The target was chemokine (C-C motif) ligand 33, duplicate 3, from Cypriniformes, the carps and their relatives. The site was a stretch of its surface made of loops, short helical segments and a strand.

Target precursor sequence: MRASSVFLLLGLTVLMAWTSEAQPAIPEPCCFNFIDFPIPANKVVSAVRTVSRCAVKGIVVTTPRTQFCVKPDEDWIKPIMEKQQ

Starting antibody Fv: VH: EVQLVQSGAEVKKPGESLKISCKGSGYDFTNAGIGWVRQMPGKGLEWMGIIYIEFGFTRYSPSFQGQVTISADKSITTAYLQWSSLKASDTAMYYCARHDHGEGLDYWGQGTLVTVSS VL: DIVMTQTPLSSPVTLGQPASISCRSSQSLLDIGGRNRLSWLQQRPGQPPRLLIYDASNRFSGVPDRFSGSGAGTDFTLKISRVEAEDVGVYYCMQLEKSPKTFGGGTKVEIK

A model of the two together, with the target as the first chain:
């Protein structure tokens, strides 16, 4: 007859478990197509190498408006990558 | 504010050279590209190519590769479109437009009419 | 090259009534950042083109709210909710995802 106490305990357990598992992995994009033009350095918010599990190495350049895939061997990206160290 | 002002109309003969200009103001000229667009009489818009000013990097549409030269002079905030030898088929309106990398072709020049006739 | 196909070629519209213009691309215009890299341009008679909509749905500065863009991937629509006399002209879609940049063939909006 005291089902309410069981529901409260189960409710707290579910909330704690849900919050401990609530951090989904952030999607990490891979590059399949690359831009063929440079981005001005002052528009670059971030430039991050793709993860090693990606089939092709790339740099994801984020600007205030959008993201671009850049080949790592482009001359114009190298100074930008150095500044982010 | 942001303005692109193009050079005036041109009347030319086949075989002559021509260089038309697009002067930008009201923004950091090196922080954007300048693209060129052709509009033949009574026709739609055609992409010719672009210069990314900071790097002097040019990219041409395949149809215009080797037909025109796109260049810029940072010191006077001006981009250029240039023919070494005009053809009658080059008769058209030519627009420059600013490419901001985000919003695309956001500001346009007033156009330069080029007429090539014998 | 990405082919951009606009329909209709001509759109006669009664003043104050809506107009709808379609643009279809031969390839997806969705970029890595999740934005659809399509712009809509307006060219009034005797004037240069001007930007109306960028990234499929964002109105550019100074563009009236009767203009709206929608769509994703390969299918896009420009709507004018209440056509005014100043809206007469040719409308172009343009893709910015891949080189070379390419335009649609244009749609002429006119008052009937």
């Amino acid at each position: 007859m005291r089902a309410s106490s069981v529901f409260l305990l189960l409710g707290l357990t579910v909330l704690m478990a849900w919050t401990s598992e609530a951090q989904p992995a952030i999607p990490e994009p891979c590059c399949f197509n690359f831009i063929d033009f440079p981005i001005p350095a002052n528009k670059v918010v971030s430039a991050v190498r793709t993860v090693s599990r990606c089939a092709v190495k790339g740099i994801v350049v984020t600007t205030p408006r959008t993201q671009f895939c850049v080949k790592p061997d482009e001359d114009w990206i190298k100074p930008i990558m150095e500044k982010q160290q | 504010e942001v303005q692109l002002v193009q050079s005036g109309a041109e009347v030319k003969k086949p075989g002559e050279s021509l260089k038309i200009s697009c002067k930008g103001s009201g923004y950091d000229f090196t922080n954007a590209g300048i693209g060129w667009v052709r509009q033949m009489p009574g026709k739609g818009l055609e992409w010719m190519g672009i210069i990314y000013i900071e790097f002097g990097f040019t990219r041409y549409s395949p149809s215009f590769q080797g037909q025109v030269t796109i260049s810029a002079d940072k010191s006077i905030t001006t981009a250029y479109l240039q023919w070494s030898s005009l053809k009658a088929s080059d008769t058209a309106m030519y627009y420059c437009a600013r490419h901001d990398h985000g919003e695309g072709l956001d500001y346009w020049g007033q156009g330069t009419l080029v007429t090539v006739s014998s | 090259d990405i082919v951009m196909t606009q329909t209709p070629l001509s759109s006669p519209v009664t003043l104050g009534q809506p107009a709808s213009i379609s643009c279809r691309s031969s390839q997806s215009l969705l970029d890595i950042g999740g934005r659809n890299r399509l712009s809509w341009l307006q060219q009034r008679p005797g004037q240069p083109p001007r930007l109306l909509i960028y990234d499929a749905s964002n109105r550019f500065s100074g563009v009236p709210d009767r203009f709206s863009g929608s769509g994703a991937g390969t299918d896009f629509t420009l709507k004018i909710s209440r056509v005014e006399a100043e809206d007469v002209g040719v409308y172009y879609c343009m893709q910015l995802e891949k080189s070379p940049k390419t335009f649609g063939g244009g749609t002429k909006v006119e008052i009937k």

The prefixes H: and L: mark the antibody's heavy and light chains, and target residues have no prefix. Numbering is sequential along each chain, not by an antibody scheme. All structures and binding effects here came from computation, not experiment.

At the start, H:Y52, H:F55 and H:F57 of CDR-H2 gathered around the target's F37 and P38, while H:R59 and L:S99 hydrogen-bonded to D36. CDR-L1 lay along the target from R65 to C69.

## Candidate 1: H:102 and L:32

Replacing G to L at position H:102 and I to F at position L:32 gave a predicted gain. In CDR-H3, glycine had only grazed R65, whereas leucine packed against it. In CDR-L1, phenylalanine kept isoleucine's partners: P29, V60, Q67, F68 and C69.

Nearby, H:H101 added packing with K43 and F68, and L:G33 formed a backbone hydrogen bond with Q67, though the H:R59 salt bridge to D36 was among the contacts lost. Fuller packing may have helped, but neither replacement was isolated. Both entered the baseline, the best design so far.

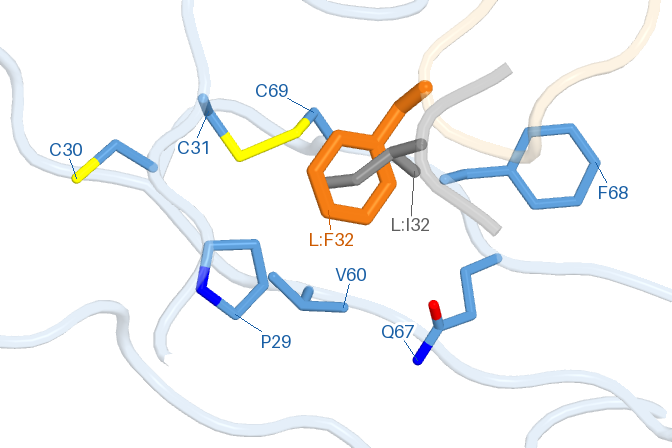
I to F at position L:32 near target P29, V60 and F68, with the old side chain gray, the new one orange and target residues blue. Only one of the repeated predictions is pictured each time, with dashes for its possible hydrogen bonds; the text counts only contacts that most of the models share.

## Candidate 2: H:52 and L:99

Y to R at position H:52, together with S to R at position L:99, was computed to be strongly unfavorable. The tyrosine had rested on F37 and P38, and the serine had hydrogen-bonded to D36. No reliable binding arrangement emerged, so the harm could not be traced to either arginine. The baseline stayed.

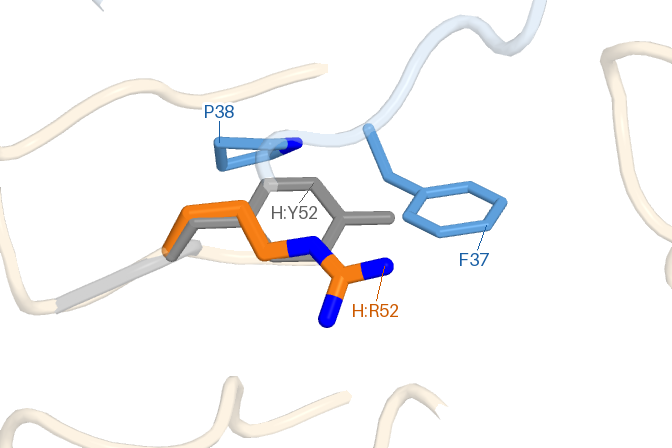
Y to R at position H:52, overlaid on the earlier pose beside target F37 and P38.

## Candidate 3: L:99

S to D at position L:99 brought a predicted loss and was dropped. This CDR-L3 serine had bonded to D36 through both backbone and side chain. Aspartate kept only the backbone bond and placed a negative charge against another, which probably added repulsion.

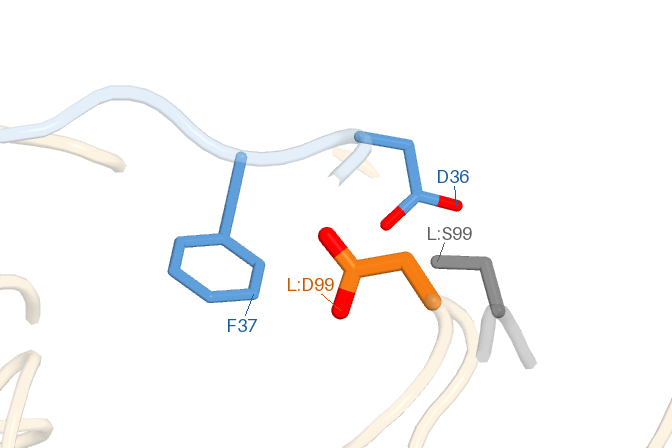
S to D at position L:99, with target D36 and F37.

## Candidate 4: H:31 and H:55

A large predicted loss followed N to S at position H:31 and F to L at position H:55, and neither was kept. The asparagine had only brushed P40 and N42, while the phenylalanine lay against P38 and W76. That made the missing ring the likelier cause, but there was no dependable model to confirm it.

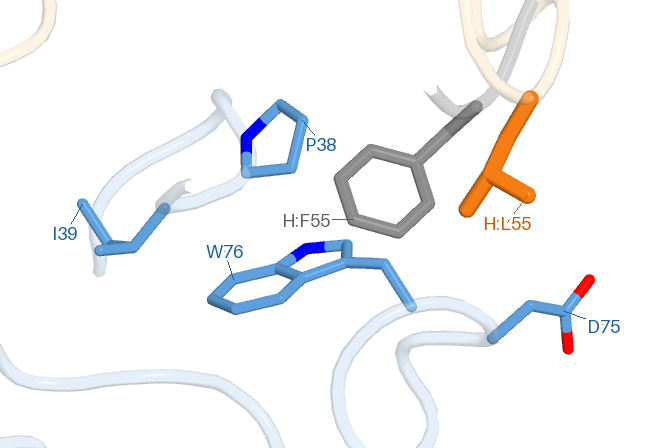
F to L at position H:55, near target P38, I39 and W76.

## Candidate 5: L:32

F to P at position L:32 was computed to be highly unfavorable and was discarded. The ring had covered P29, V60 and Q67 through C69, and the variant could not be placed with confidence. Proline restricts the backbone and lacks an amide hydrogen, so it may have distorted CDR-L1.

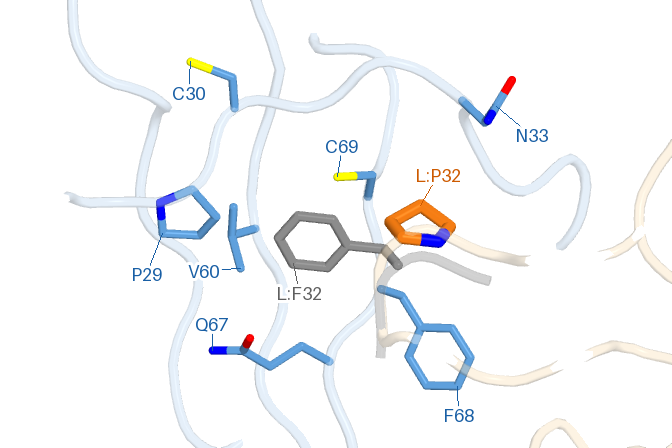
F to P at position L:32, with target P29, V60, F68 and C69.

## Candidate 6: L:32

F to L at position L:32 also produced a large predicted loss, so phenylalanine remained. No trustworthy pose showed what became of the packing around V60 and F68. Since isoleucine had occupied that same patch, hydrophobicity alone did not explain the result.

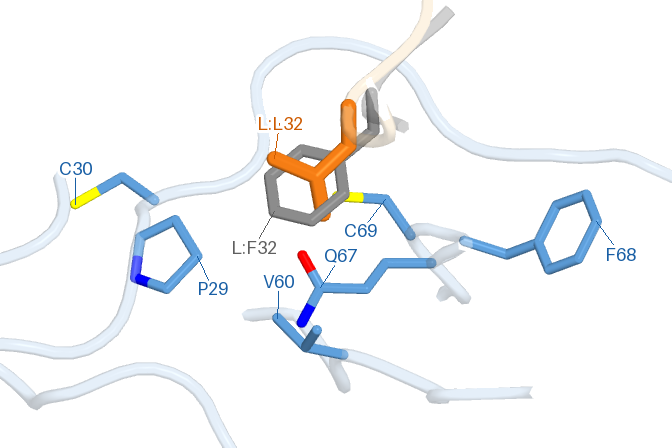
F to L at position L:32, beside target P29, V60, Q67 and F68.

## Candidate 7: H:59 and H:99

Pairing R to Y at position H:59 with H to V at position H:99 was computed to be very unfavorable. Arginine had donated a hydrogen bond to the D36 backbone, and histidine had leaned on F37. Either contact might have mattered, but the new complex was too uncertain to tell. Both replacements were set aside.

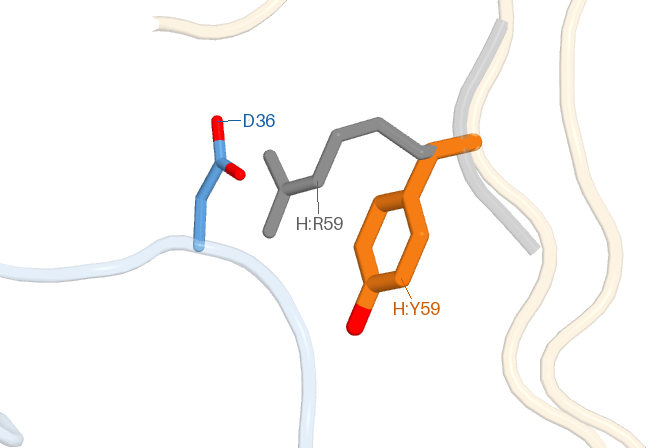
R to Y at position H:59, laid onto the earlier pose next to target D36.

## Candidate 8: L:32

F to S at position L:32 delivered a predicted gain and joined the baseline. Of phenylalanine's partners, serine kept only C69. It now sat against the target's F32, hydrogen-bonded to the backbone of that residue and N33, and made further bonds to N33.

L:L30 also bonded to N33 through its backbone and H:L102 reached F68, while the bonds from L:G33 to Q67 and L:K98 to N33 disappeared. A small hydroxyl side chain apparently let the loop trade hydrophobic packing for a close polar fit.

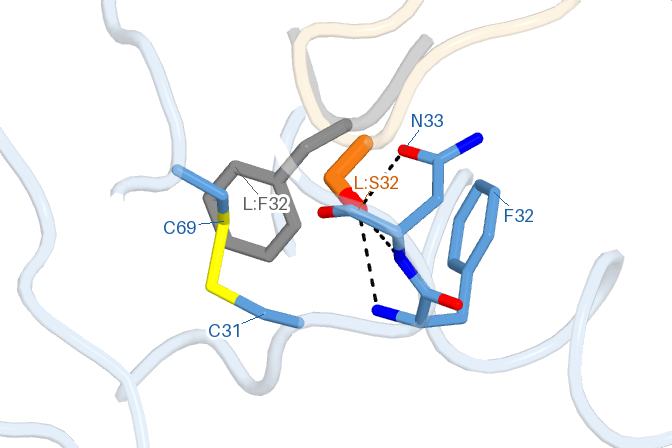
F to S at position L:32, with the old binder laid onto the new pose near target C31, F32, N33 and C69.

## Candidate 9: L:99

S to N at position L:99 was rejected with a large predicted loss. Asparagine retained the backbone bond to D36 but lost serine's side-chain bond, and CDR-L1 shed some contacts with target F32 and N33. Because a neutral residue also fared poorly, the likely requirement here was serine's size and hydroxyl geometry, beyond simply avoiding negative charge.

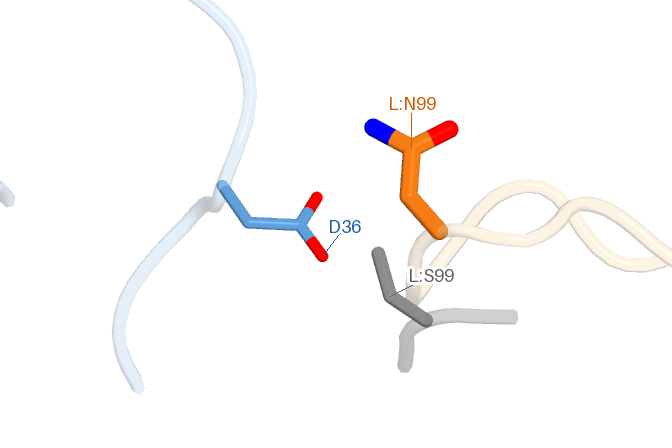
S to N at position L:99, beside target D36.

## Candidate 10: H:59

R to F at position H:59 was computed to be strongly unfavorable, and arginine stayed. In this baseline it lay against D36, while the variant had no convincing pose. A flexible, positive side chain plausibly suited that acidic neighbor better than an aromatic ring.

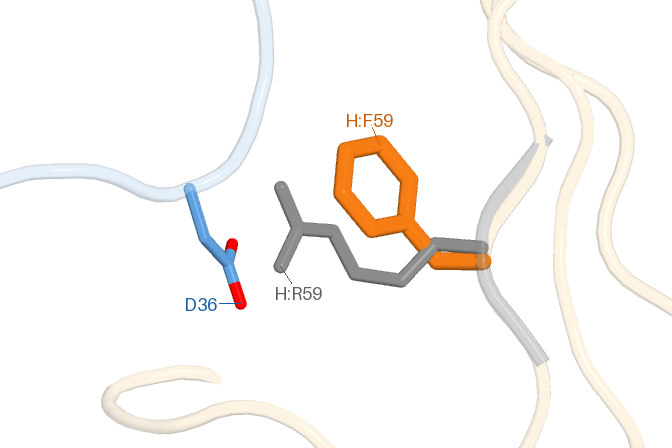
R to F at position H:59, superimposed on the earlier pose with target D36.

## Candidate 11: H:52 and L:32

Y to H at position H:52 plus S to T at position L:32 led to a predicted loss, leaving the baseline unchanged. The antibody adopted a different pose. Histidine kept tyrosine's contact with F37 but not P38. Threonine lost serine's hydrogen bonds around N33 and merely skimmed F34, V56, K71 and D73. Either replacement could have driven the shift.

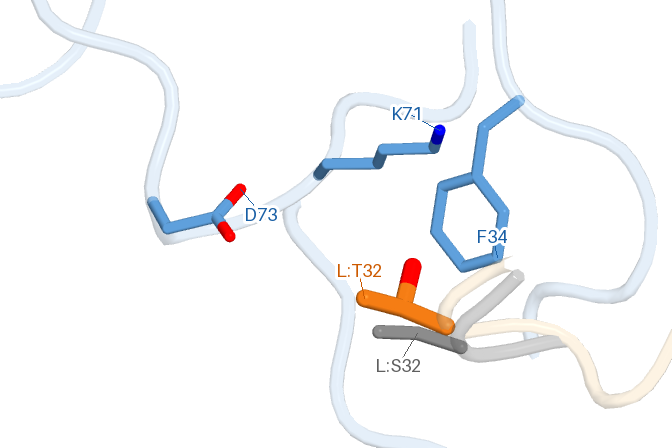
S to T at position L:32, with the old binder laid onto the new pose near target F34, K71 and D73.

## Candidate 12: H:55

F to Y at position H:55 was computed to be favorable and was carried forward. The ring still packed against P38 and W76, and the added hydroxyl hydrogen-bonded to the backbone of I39 and A41. The benefit probably came from satisfying polar groups at the edge of a hydrophobic patch without giving up the packing.

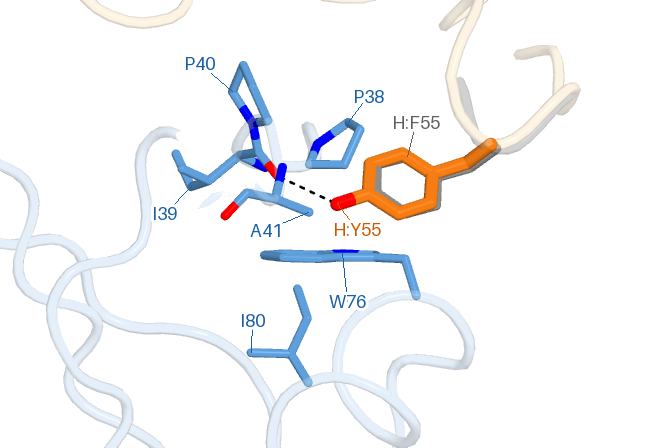
F to Y at position H:55, among target P38, I39, A41 and W76.

## Candidate 13: L:35

R to K at position L:35 caused a large predicted loss and was not retained. Arginine had bonded to T66 and the Q67 backbone while resting on F68. Lysine scarcely reached T66, and L:S32 lost bonds to N33 as well. With charge preserved, the difference likely lay in arginine's broad, flat tip, which can donate several hydrogen bonds.

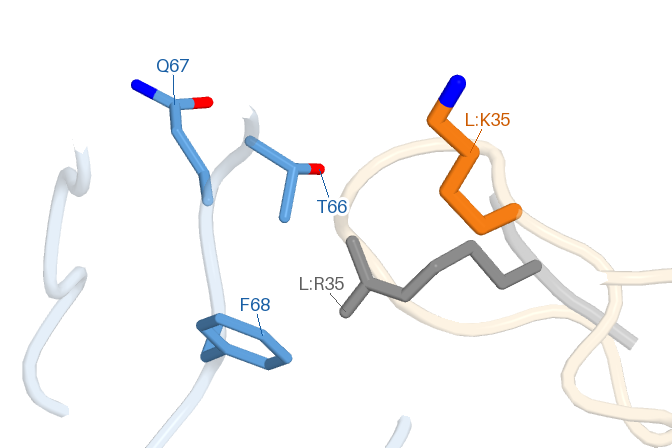
R to K at position L:35, alongside target T66, Q67 and F68.

## Candidate 14: H:52

On its own, Y to H at position H:52 was computed to be highly unfavorable, so tyrosine was kept. No reliable structure resulted. The smaller, more polar ring may have covered F37 and P38 less well, consistent with the missing P38 contact in candidate 11.

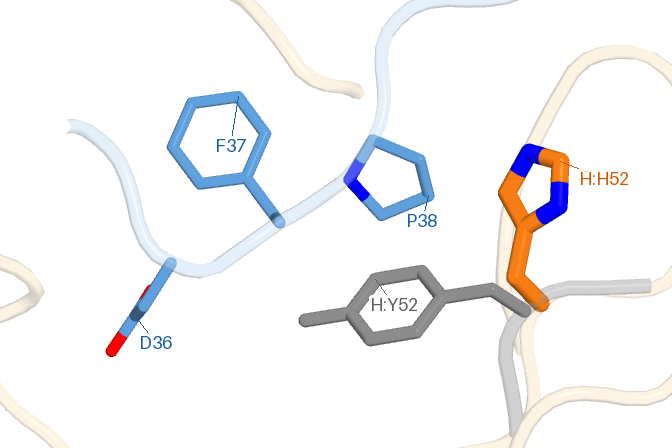
Y to H at position H:52, overlaid on the earlier pose with target D36, F37 and P38.

## Candidate 15: H:103

E to D at position H:103 registered a large predicted loss and was dropped. Neither acid made steady contact with the target, so direct interactions offered no explanation. H:L102 lost its packing on F68 and L:L30 on target F32, suggesting an indirect effect, perhaps through the shape of CDR-H3.

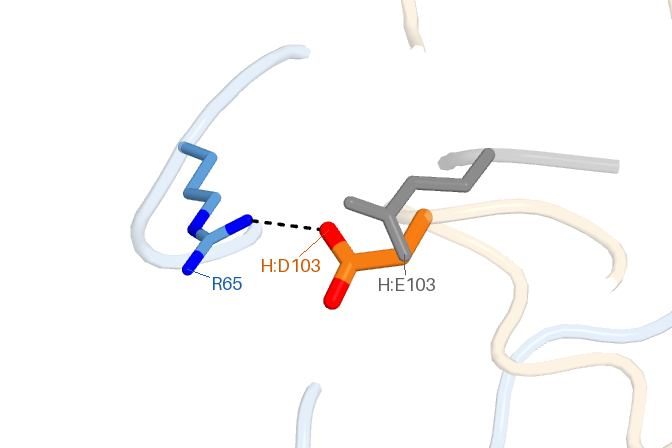
E to D at position H:103, shown with target R65.

## Candidate 16: H:55

Y to M at position H:55 was computed to be strongly unfavorable, and the baseline held. Methionine still touched W76 but gave up P38 and the hydrogen bonds to I39 and A41. A flexible hydrophobic chain seemed a poor substitute for a rigid ring carrying a hydroxyl.

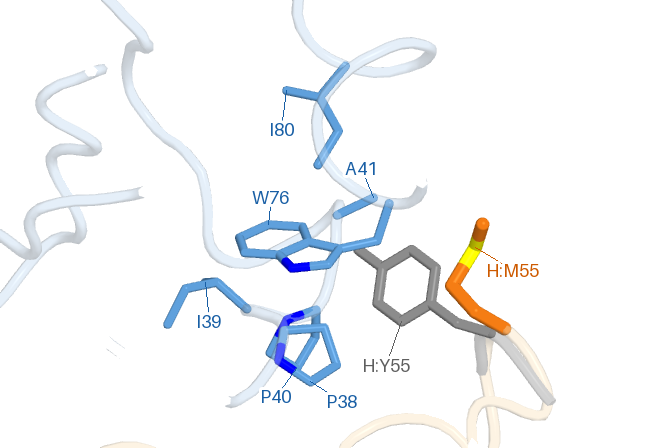
Y to M at position H:55, near target P38, I39, A41 and W76.

## The resulting design

Candidate 12 was the best overall, with a large predicted gain over the start and a moderately confident modelled interface. It carried G to L at position H:102, F to Y at position H:55 and, by way of phenylalanine, I to S at position L:32.

Final sequence: VH: EVQLVQSGAEVKKPGESLKISCKGSGYDFTNAGIGWVRQMPGKGLEWMGIIYIEYGFTRYSPSFQGQVTISADKSITTAYLQWSSLKASDTAMYYCARHDHLEGLDYWGQGTLVTVSS VL: DIVMTQTPLSSPVTLGQPASISCRSSQSLLDSGGRNRLSWLQQRPGQPPRLLIYDASNRFSGVPDRFSGSGAGTDFTLKISRVEAEDVGVYYCMQLEKSPKTFGGGTKVEIK

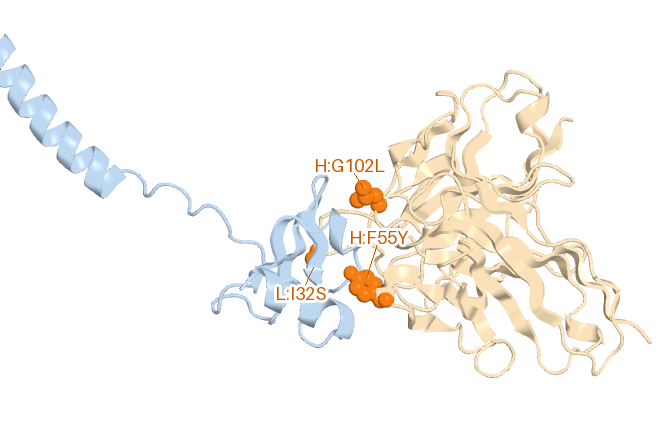
The whole final complex, with the target pale blue, the binder pale orange and side chains that differ from the start as orange spheres.

## What the predictions favored

On the heavy chain, the predictions favored aromatic rings around the target's F37, P38 and W76: tyrosine at H:52, and tyrosine at H:55, where the hydroxyl also reached the target backbone. H:F57, H:H99, H:H101 and H:L102 extended the packing across to F68, though none was tested alone. Near the acidic D36 and E74, arginine was preferred at H:59.

On the light chain, they favored precise hydrogen bonding: serine at L:32 for the target's F32 and N33, arginine at L:35 for T66 and Q67, and serine at L:99 for D36.

They argued against removing the ring at H:55, putting one at H:59, using proline or leucine at L:32, or placing an acid against D36. Even conservative replacements were computed to be costly, including lysine at L:35, asparagine at L:99, histidine at H:52 and aspartate at H:103. This site appeared to need side chains with the reach and shape to meet particular partners, as well as a suitable charge or polarity.